The target is the single-stranded DNA-binding protein from Flavobacteriales.

Target sequence: MAGSINKVILVGNLGKDPELLNFENGGSILKFAIATSENYLDKEGFKKEKTEWHNIVFRSPKMIEIGQKYLKKGDKIYVEGKIRSSQWVDNNNQNRYSFEIAADSMTMLGSKHNNFQKNETQDVKDSAKDDLPF

Starting minibinder: QNPYYRPYQFVQRRLEEYGLDPDNYSEALKKIVKEAKDEGMSDEDQEKVFNIAWNLYMEELRAQQQ

Here is the predicted structure of the unmutated complex.
């Protein structure tokens, strides 16, 4: 524990409903991906959007229970965790890498959150991607 | 030497049979893991199967989105 920090903080939207894996020994993991996006202008002045996908894993039984019950495609979530890497080798003996965020905590930020801020929001739609308005 | 070789081959064979359809990947993941469980894979190997299938599917989604 030589003074290293491994901390990831993300706010993003679920791309699909979470996937649950149950083991024979009664353990489980819950896995889902969230998207983060940033807007920028390219050198020609056109608006561009870059989206990054992040693999999130819940291993705590409490977080799995909450995530399974309440997280759906499109929901906005705040997560904290640690980045973990894994490596495998395919049939062509080529290395493949993946990264995941082992989540320590989360807070649901859904579209209802925007509706309850001091500033009124006008969007009470069923849309899973409602991230406006402010 | 590679603890992922057998799980990778297990997954690849099944995804070739089932396909990488974005609309049904959840069913495919569940089926692949259930088959790994039914063949007696350890919990560790089942998780490897799940993660490999997940990552191959996410690679396909990223390729479709650019």
């Amino acid at each position: 524990m030589a003074g290293s920090i491994n901390k990831v903080i993300l706010v993003g939207n679920l791309g699909k409903d979470p996937e649950l894996l149950n083991f024979e020994n009664g353990g489980s993991i819950l896995k889902f991906a969230i998207a983060t996006s940033e807007n920028y202008l390219d050198k020609e002045g056109f608006k561009k959007e870059k989206t990054e996908w992040h693999n999130i894993v819940f291993r705590s039984p409490k977080m799995i229970e909450i995530g399974q019950k309440y997280l759906k495609k499109g929901d906005k979530i705040y997560v904290e965790g640690k980045i973990r890497s894994s490596q495998w080798v395919d049939n062509n003996n080529q290395n493949r890498y993946s990264f995941e965020i082992a989540a320590d905590s989360m807070t649901m930020l859904g579209s209802k959150h925007n509706n309850f801020q001091k500033n009124e929001t006008q969007d009470v739609k069923d849309s899973a991607k409602d991230d406006l308005p402010f | 030497q590679n603890p992922y070789y057998r799980p990778y081959q297990f997954v690849q064979r099944r995804l070739e049979e089932y396909g990488l359809d974005p609309d049904n990947y959840s069913e495919a993941l569940k089926k692949i893991v259930k088959e790994a469980k039914d063949e007696g894979m350890s919990d560790e190997d089942q998780e490897k199967v799940f993660n490999i299938a997940w990552n191959l599917y996410m690679e396909e989604l990223r390729a479709q989105q650019q």

All structures and binding outcomes described here were computed, not measured.

## Mutant 1

The binder received leucine in place of Val33, arginine in place of Lys37 and tryptophan in place of Asn51. Computed binding went down sharply, and no reliable complex emerged. In the parent, here the starting design, Val33 lay against target Leu21, while Lys37 and Asn51 hydrogen-bonded to the target's Asn22 backbone and Lys31, respectively. Each replacement was larger, so crowding was a possible cause.

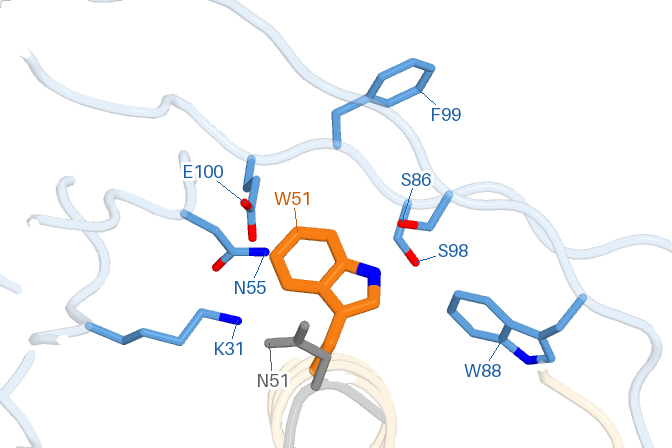
Tryptophan in place of Asn51 near target Lys31, Ser86 and Trp88, with the old side chain gray, the new one orange and target residues blue. These views use one predicted model apiece and draw its polar contacts as dashes; some don't hold up in repeat predictions, and the text doesn't count them.

## Mutant 2

Phenylalanine in place of Tyr4, tryptophan in place of Tyr8 and isoleucine in place of Val33 left computed binding about level, and the parent stayed. Phe4 still met target Gln87 and Trp88, suggesting that the hydroxyl was dispensable, and Ile33 still met target Leu21. Trp8 traded the target's Trp88, Asp90 and Asn91 for Val89.

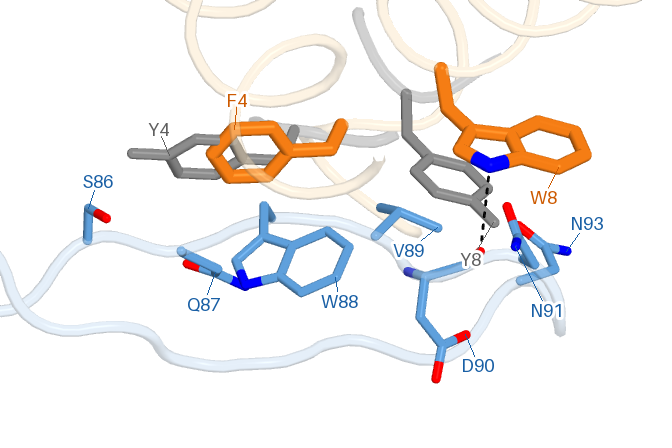
Tryptophan in place of Tyr8 and phenylalanine in place of Tyr4, beside target Gln87 through Asn91.

## Mutant 3

With leucine in place of Tyr5, serine in place of Asp43 and lysine in place of Met58, computed binding fell steeply. No dependable pose was found. Asp43 had rested on target Phe23 and hydrogen-bonded to target Asn25, which a shorter serine might not manage. Met58 had only grazed target Ala33 and Asn55, but a charge there may have been unwelcome.

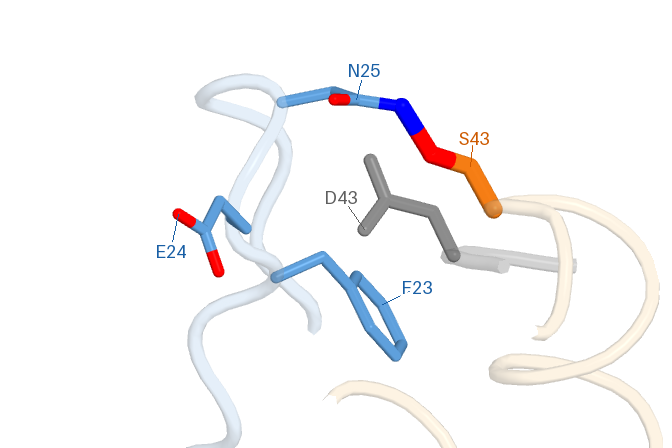
Serine in place of Asp43, with target Phe23, Glu24 and Asn25.

## Mutant 4

The swaps were serine in place of Asn2, threonine in place of Asp43 and glutamate in place of Gln46. Computed binding went down. Thr43 still touched target Phe23 but lost the hydrogen bond to target Asn25. Glu46 brought negative charge close to target Glu24, a likely repulsion. Ser2's new hydrogen bond to the backbone of target Gln87 evidently did not compensate.

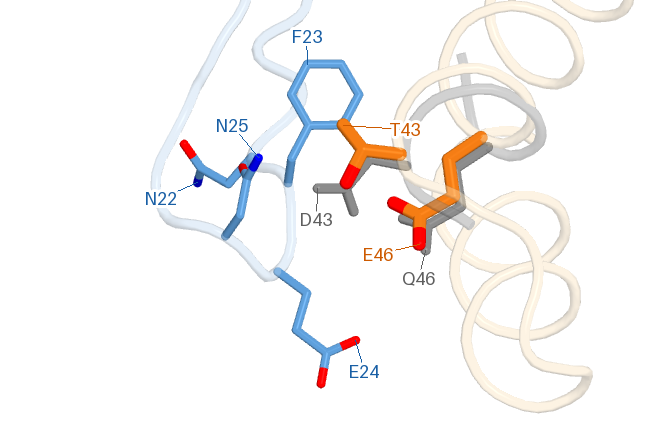
Threonine in place of Asp43 and glutamate in place of Gln46, beside target Asn22 through Asn25.

## Mutant 5

Asparagine in place of Tyr8, methionine in place of Lys37 and tryptophan in place of Gln65 lowered computed binding. Asn8 hydrogen-bonded to the backbone of target Val89, but gave up the ring's contacts with target Trp88 and Asn91. Met37, lacking lysine's amine, lost hold of target Asn22 and Glu24. Trp65 leaned on target Trp53 where glutamine had made a hydrogen bond.

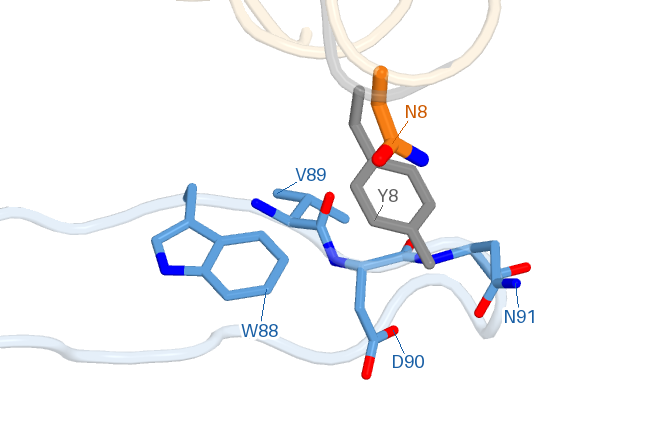
Asparagine in place of Tyr8, with target Trp88 through Asn91.

## Mutant 6

This mutant carried lysine in place of Tyr4, leucine in place of Pro22 and phenylalanine in place of Trp54. Computed binding went up, and it became the parent.

Phe54, in the third helix, kept tryptophan's contacts with target Lys31, Phe32 and Asn55, but lost the hydrogen bond to the last and no longer reached target Glu19 or Ala33. Binder Lys30 now formed a salt bridge with Glu19, perhaps because the smaller ring left room. Leu22 preserved a backbone hydrogen bond to target Lys16, and Lys4 made no lasting contact. No swap could be credited alone.

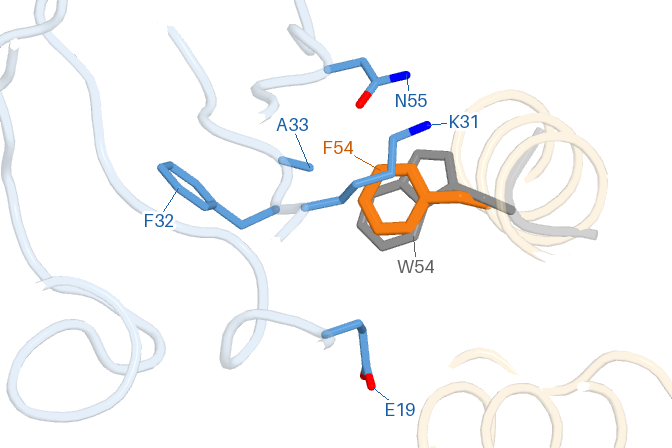
Phenylalanine in place of Trp54, with target Glu19, Lys31, Phe32, Ala33 and Asn55.

## Mutant 7

Arginine in place of Lys37, tyrosine in place of Asp43 and serine in place of Gln65 sent computed binding far down, leaving no credible pose. In the parent, Lys37 and Asp43 hydrogen-bonded to the target backbone at Asn22, Glu24 and Asn25. Such bonds need precise spacing, which bulkier side chains may have upset.

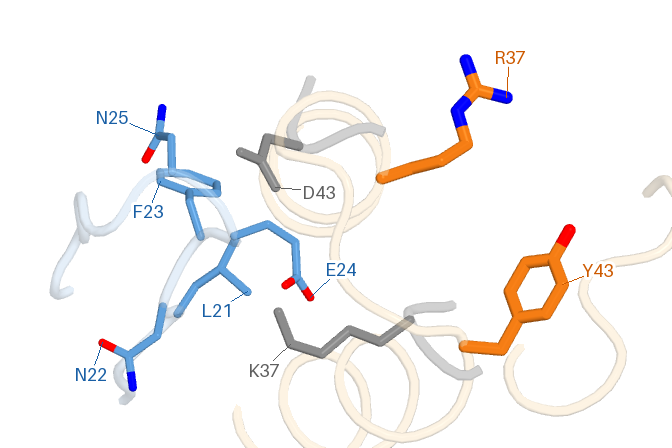
Arginine in place of Lys37 and tyrosine in place of Asp43, laid onto the parent's pose beside target Leu21 through Asn25.

## Mutant 8

Next came histidine in place of Lys30, tyrosine in place of Phe50 and valine in place of Asn55. Computed binding dropped heavily, and the binder shifted on the target. Phe50 had nestled among target Glu19, Leu20, Leu21, Ile29 and Lys31. Tyr50 retained only Leu21 and Lys31, suggesting a poor fit for the hydroxyl. His30 reduced the salt bridge with target Glu19 to a hydrogen bond, and Val55 could not hydrogen-bond to target Asn55 and Ser98 as asparagine had.

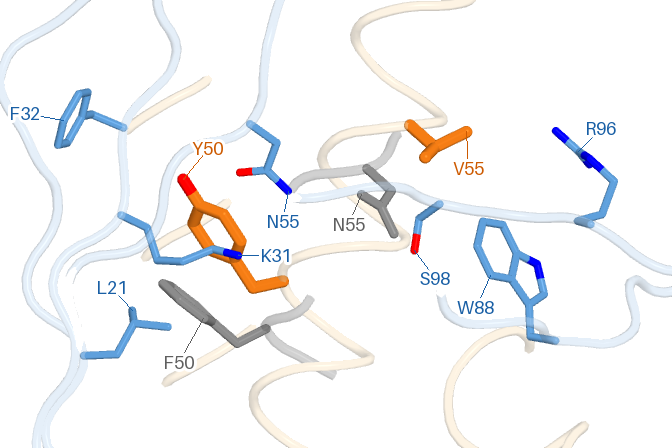
Tyrosine in place of Phe50 and valine in place of Asn55, with target Leu21, Lys31, Trp88 and Ser98.

## Mutant 9

Computed binding went down a long way with leucine in place of Gln9, phenylalanine in place of Asp43 and valine in place of Phe50. Val50 touched only target Leu21 and Phe23, and was probably too small to fill the ring's site. Phe43 met target Phe23 but could not reproduce aspartate's hydrogen bonds. The salt bridge from binder Lys30 to target Glu19 also vanished, while position 9 remained peripheral.

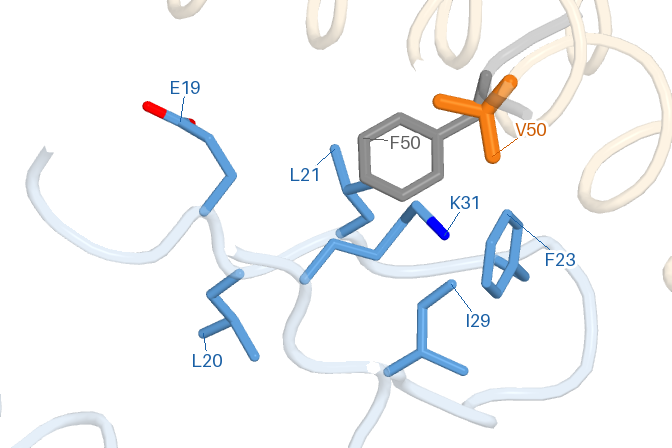
Valine in place of Phe50, with target Glu19, Leu20, Leu21, Phe23, Ile29 and Lys31.

## Mutant 10

Threonine in place of Asp23, aspartate in place of Leu29 and methionine in place of Phe50 produced a large fall in computed binding. The complex could not be modelled reliably. Leu29 had lain against target Glu19, so aspartate there probably set like charges together. Flexible methionine may also have been a poor substitute for Phe50's flat ring.

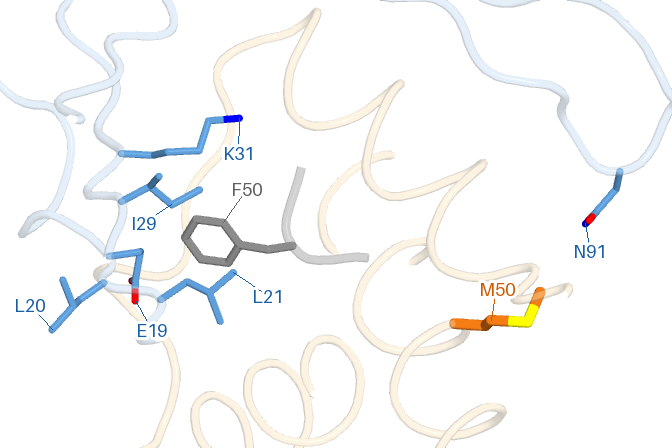
Methionine in place of Phe50, laid onto the parent's pose near target Leu21, Ile29 and Lys31.

## Mutant 11

The binder took tryptophan in place of Tyr8, glutamate in place of Phe50 and threonine in place of Gln65. Computed binding plunged, with no trustworthy pose. Trp8 had been tolerated in mutant 2, making Glu50 the likelier cause: it would put a charge against target Leu21 and Ile29, near the acidic Glu19.

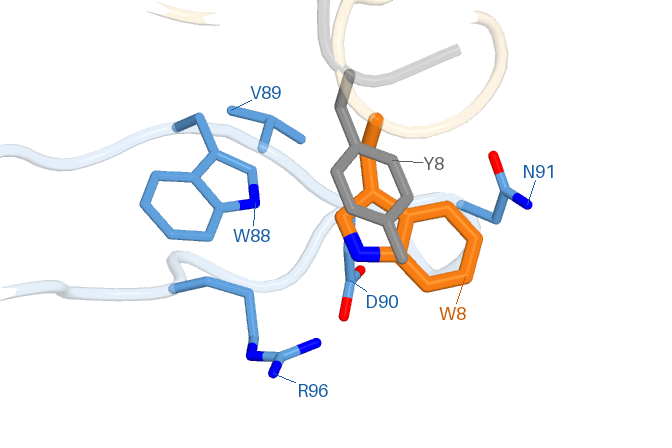
Tryptophan in place of Tyr8, with target Trp88 through Asn91 and Arg96.

## Mutant 12

With glutamate in place of Asn51, phenylalanine in place of Leu61 and asparagine in place of Gln65, computed binding went down. Glu51 exchanged a hydrogen bond to target Lys31 for bonds to target Ser86 and Ser98, but approached target Glu100, which probably repelled it. Phe61 kept leucine's contact with target Trp53, whereas the shorter Asn65 lost touch with target Thr51.

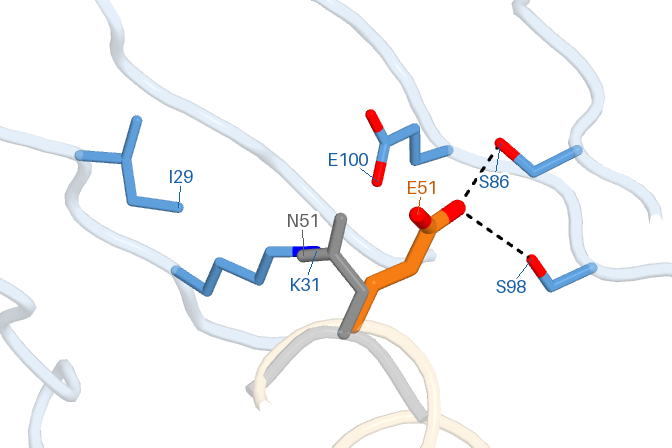
Glutamate in place of Asn51, with target Lys31, Ser86, Ser98 and Glu100.

## Mutant 13

Tryptophan in place of Leu22, glutamate in place of Asn51 and histidine in place of Asn55 brought computed binding down. Glu51 again sat near target Glu100, strengthening the case for repulsion. His55 lay against target Trp88 and Ser98 without asparagine's hydrogen bonds. Trp22 added contact with target Lys16, apparently too little to offset these changes.

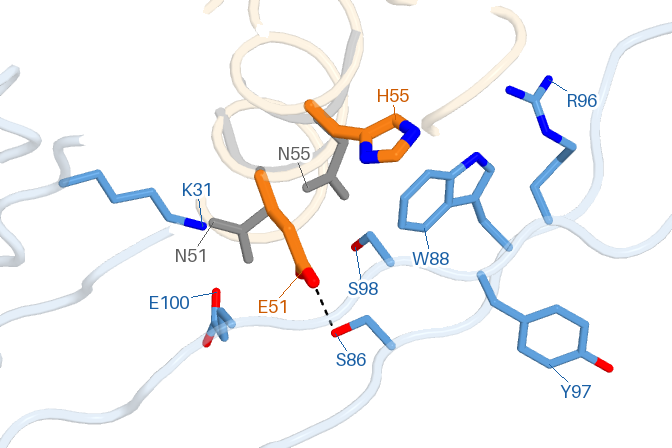
Histidine in place of Asn55 and glutamate in place of Asn51, with target Ser86, Trp88, Ser98 and Glu100.

## Mutant 14

This mutant combined tryptophan in place of Val33, leucine in place of Asn55 and tyrosine in place of Glu59. Computed binding went down sharply, and no convincing pose remained. The swaps removed the polar groups that had hydrogen-bonded to target Asn55 and Ser98 and paired with target Arg96. Tryptophan may also have been too bulky beside target Leu21.

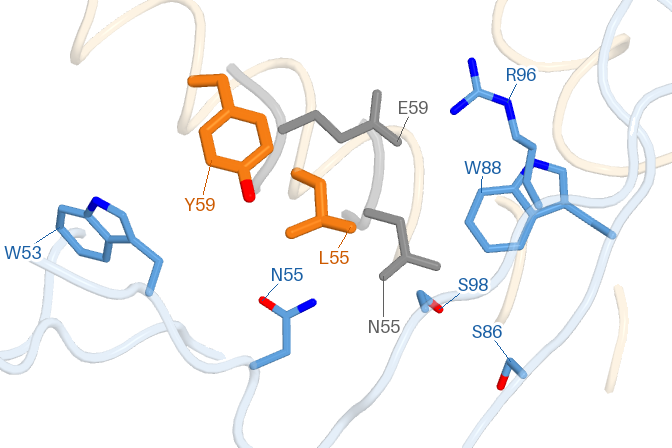
Leucine in place of Asn55 and tyrosine in place of Glu59, with target Asn55, Trp88, Arg96 and Ser98.

## Mutant 15

Methionine in place of Lys48, phenylalanine in place of Leu56 and serine in place of Gln65 raised computed binding, and all were carried forward. Lys48 had made no stable contact, but Met48 settled against target Trp88, a plausible gain from a nonpolar chain meeting an aromatic face. Ser65 hydrogen-bonded to target Trp53, whereas glutamine had touched target Thr51. Position 56 stayed off the interface. Binder Gln12 gained a hydrogen bond to target Asn91, and the loss of Glu59's salt bridge with target Arg96 was tolerated.

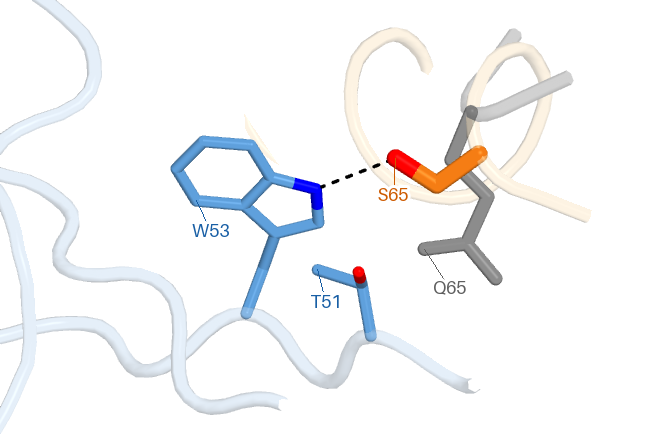
Serine in place of Gln65, with target Thr51 and Trp53.

## Mutant 16

After serine in place of Asn2, glutamine in place of Tyr5 and isoleucine in place of Val33, computed binding went up, and the swaps were kept. Tyr5 had not engaged the parent's target surface, whereas Gln5 touched target Val89 and hydrogen-bonded to the backbone of target Asp90 and Asn91. Ile33 firmed up a glancing contact with target Leu21, and Ser2 stayed clear. Since Ile33 had appeared in mutant 2 without a net gain, Gln5 seemed the likelier contributor, though it was never tested alone.

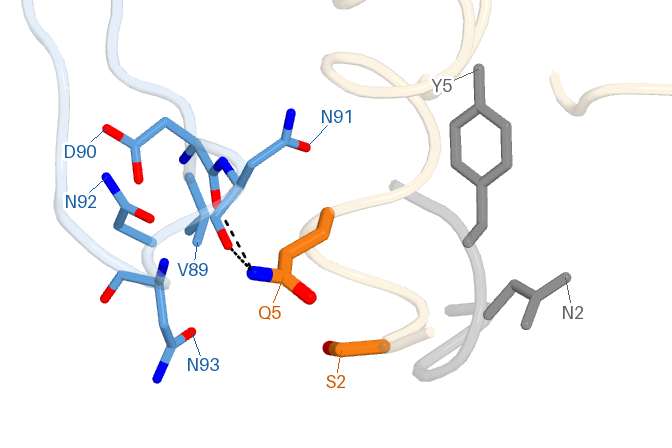
Glutamine in place of Tyr5 and serine in place of Asn2, with the old binder laid onto the new pose beside target Val89 through Asn93.

## What the target wants

Mutant 16 was the best design overall, combining the swaps of mutants 6, 15 and 16. Its computed binding was far above the starting design's, and its interface was modelled with confidence.

Final sequence: QSPKQRPYQFVQRRLEEYGLDLDNYSEALKKIIKEAKDEGMSDEDQEMVFNIAFNFYMEELRAQSQ

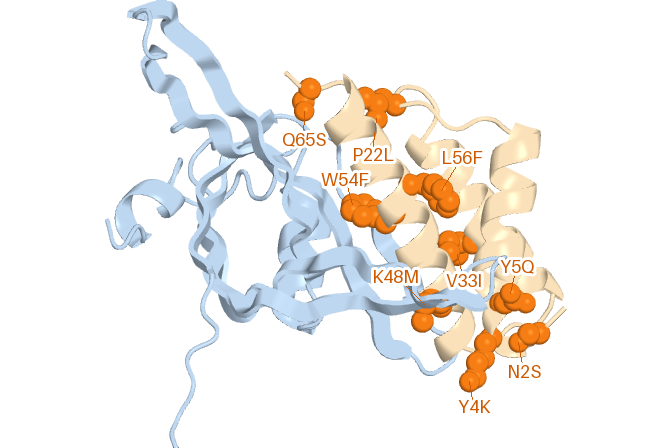
The final complex, with the target pale blue, the binder pale orange and side chains that differ from the start as orange spheres.

Because swaps always came in groups, single-position preferences remained inferences. The predictions favored binder Phe50 against target Leu21 and Ile29, with Phe54 beside target Lys31 and Phe32 and a modest branched residue at position 33. Around that core, they favored Lys30 paired with target Glu19, Lys37 and Asp43 holding the target backbone from Asn22 to Asn25, and Glu47 paired with target Arg59. Small, neutral, polar side chains suited binder positions 51 and 55.

Farther out, the predictions favored Met48 and an aromatic residue at position 8 against target Trp88, and glutamines at positions 5 and 12 hydrogen-bonding around target Asn91. Target Trp53 was met by binder Met58, Leu61, Arg62 and Ser65.

Every mutant that replaced binder Lys37, Asp43, Phe50, Asn51 or Asn55 lost computed binding. The predictions argued for leaving those residues alone, and for avoiding new acidic side chains near target Glu19, Glu24 and Glu100.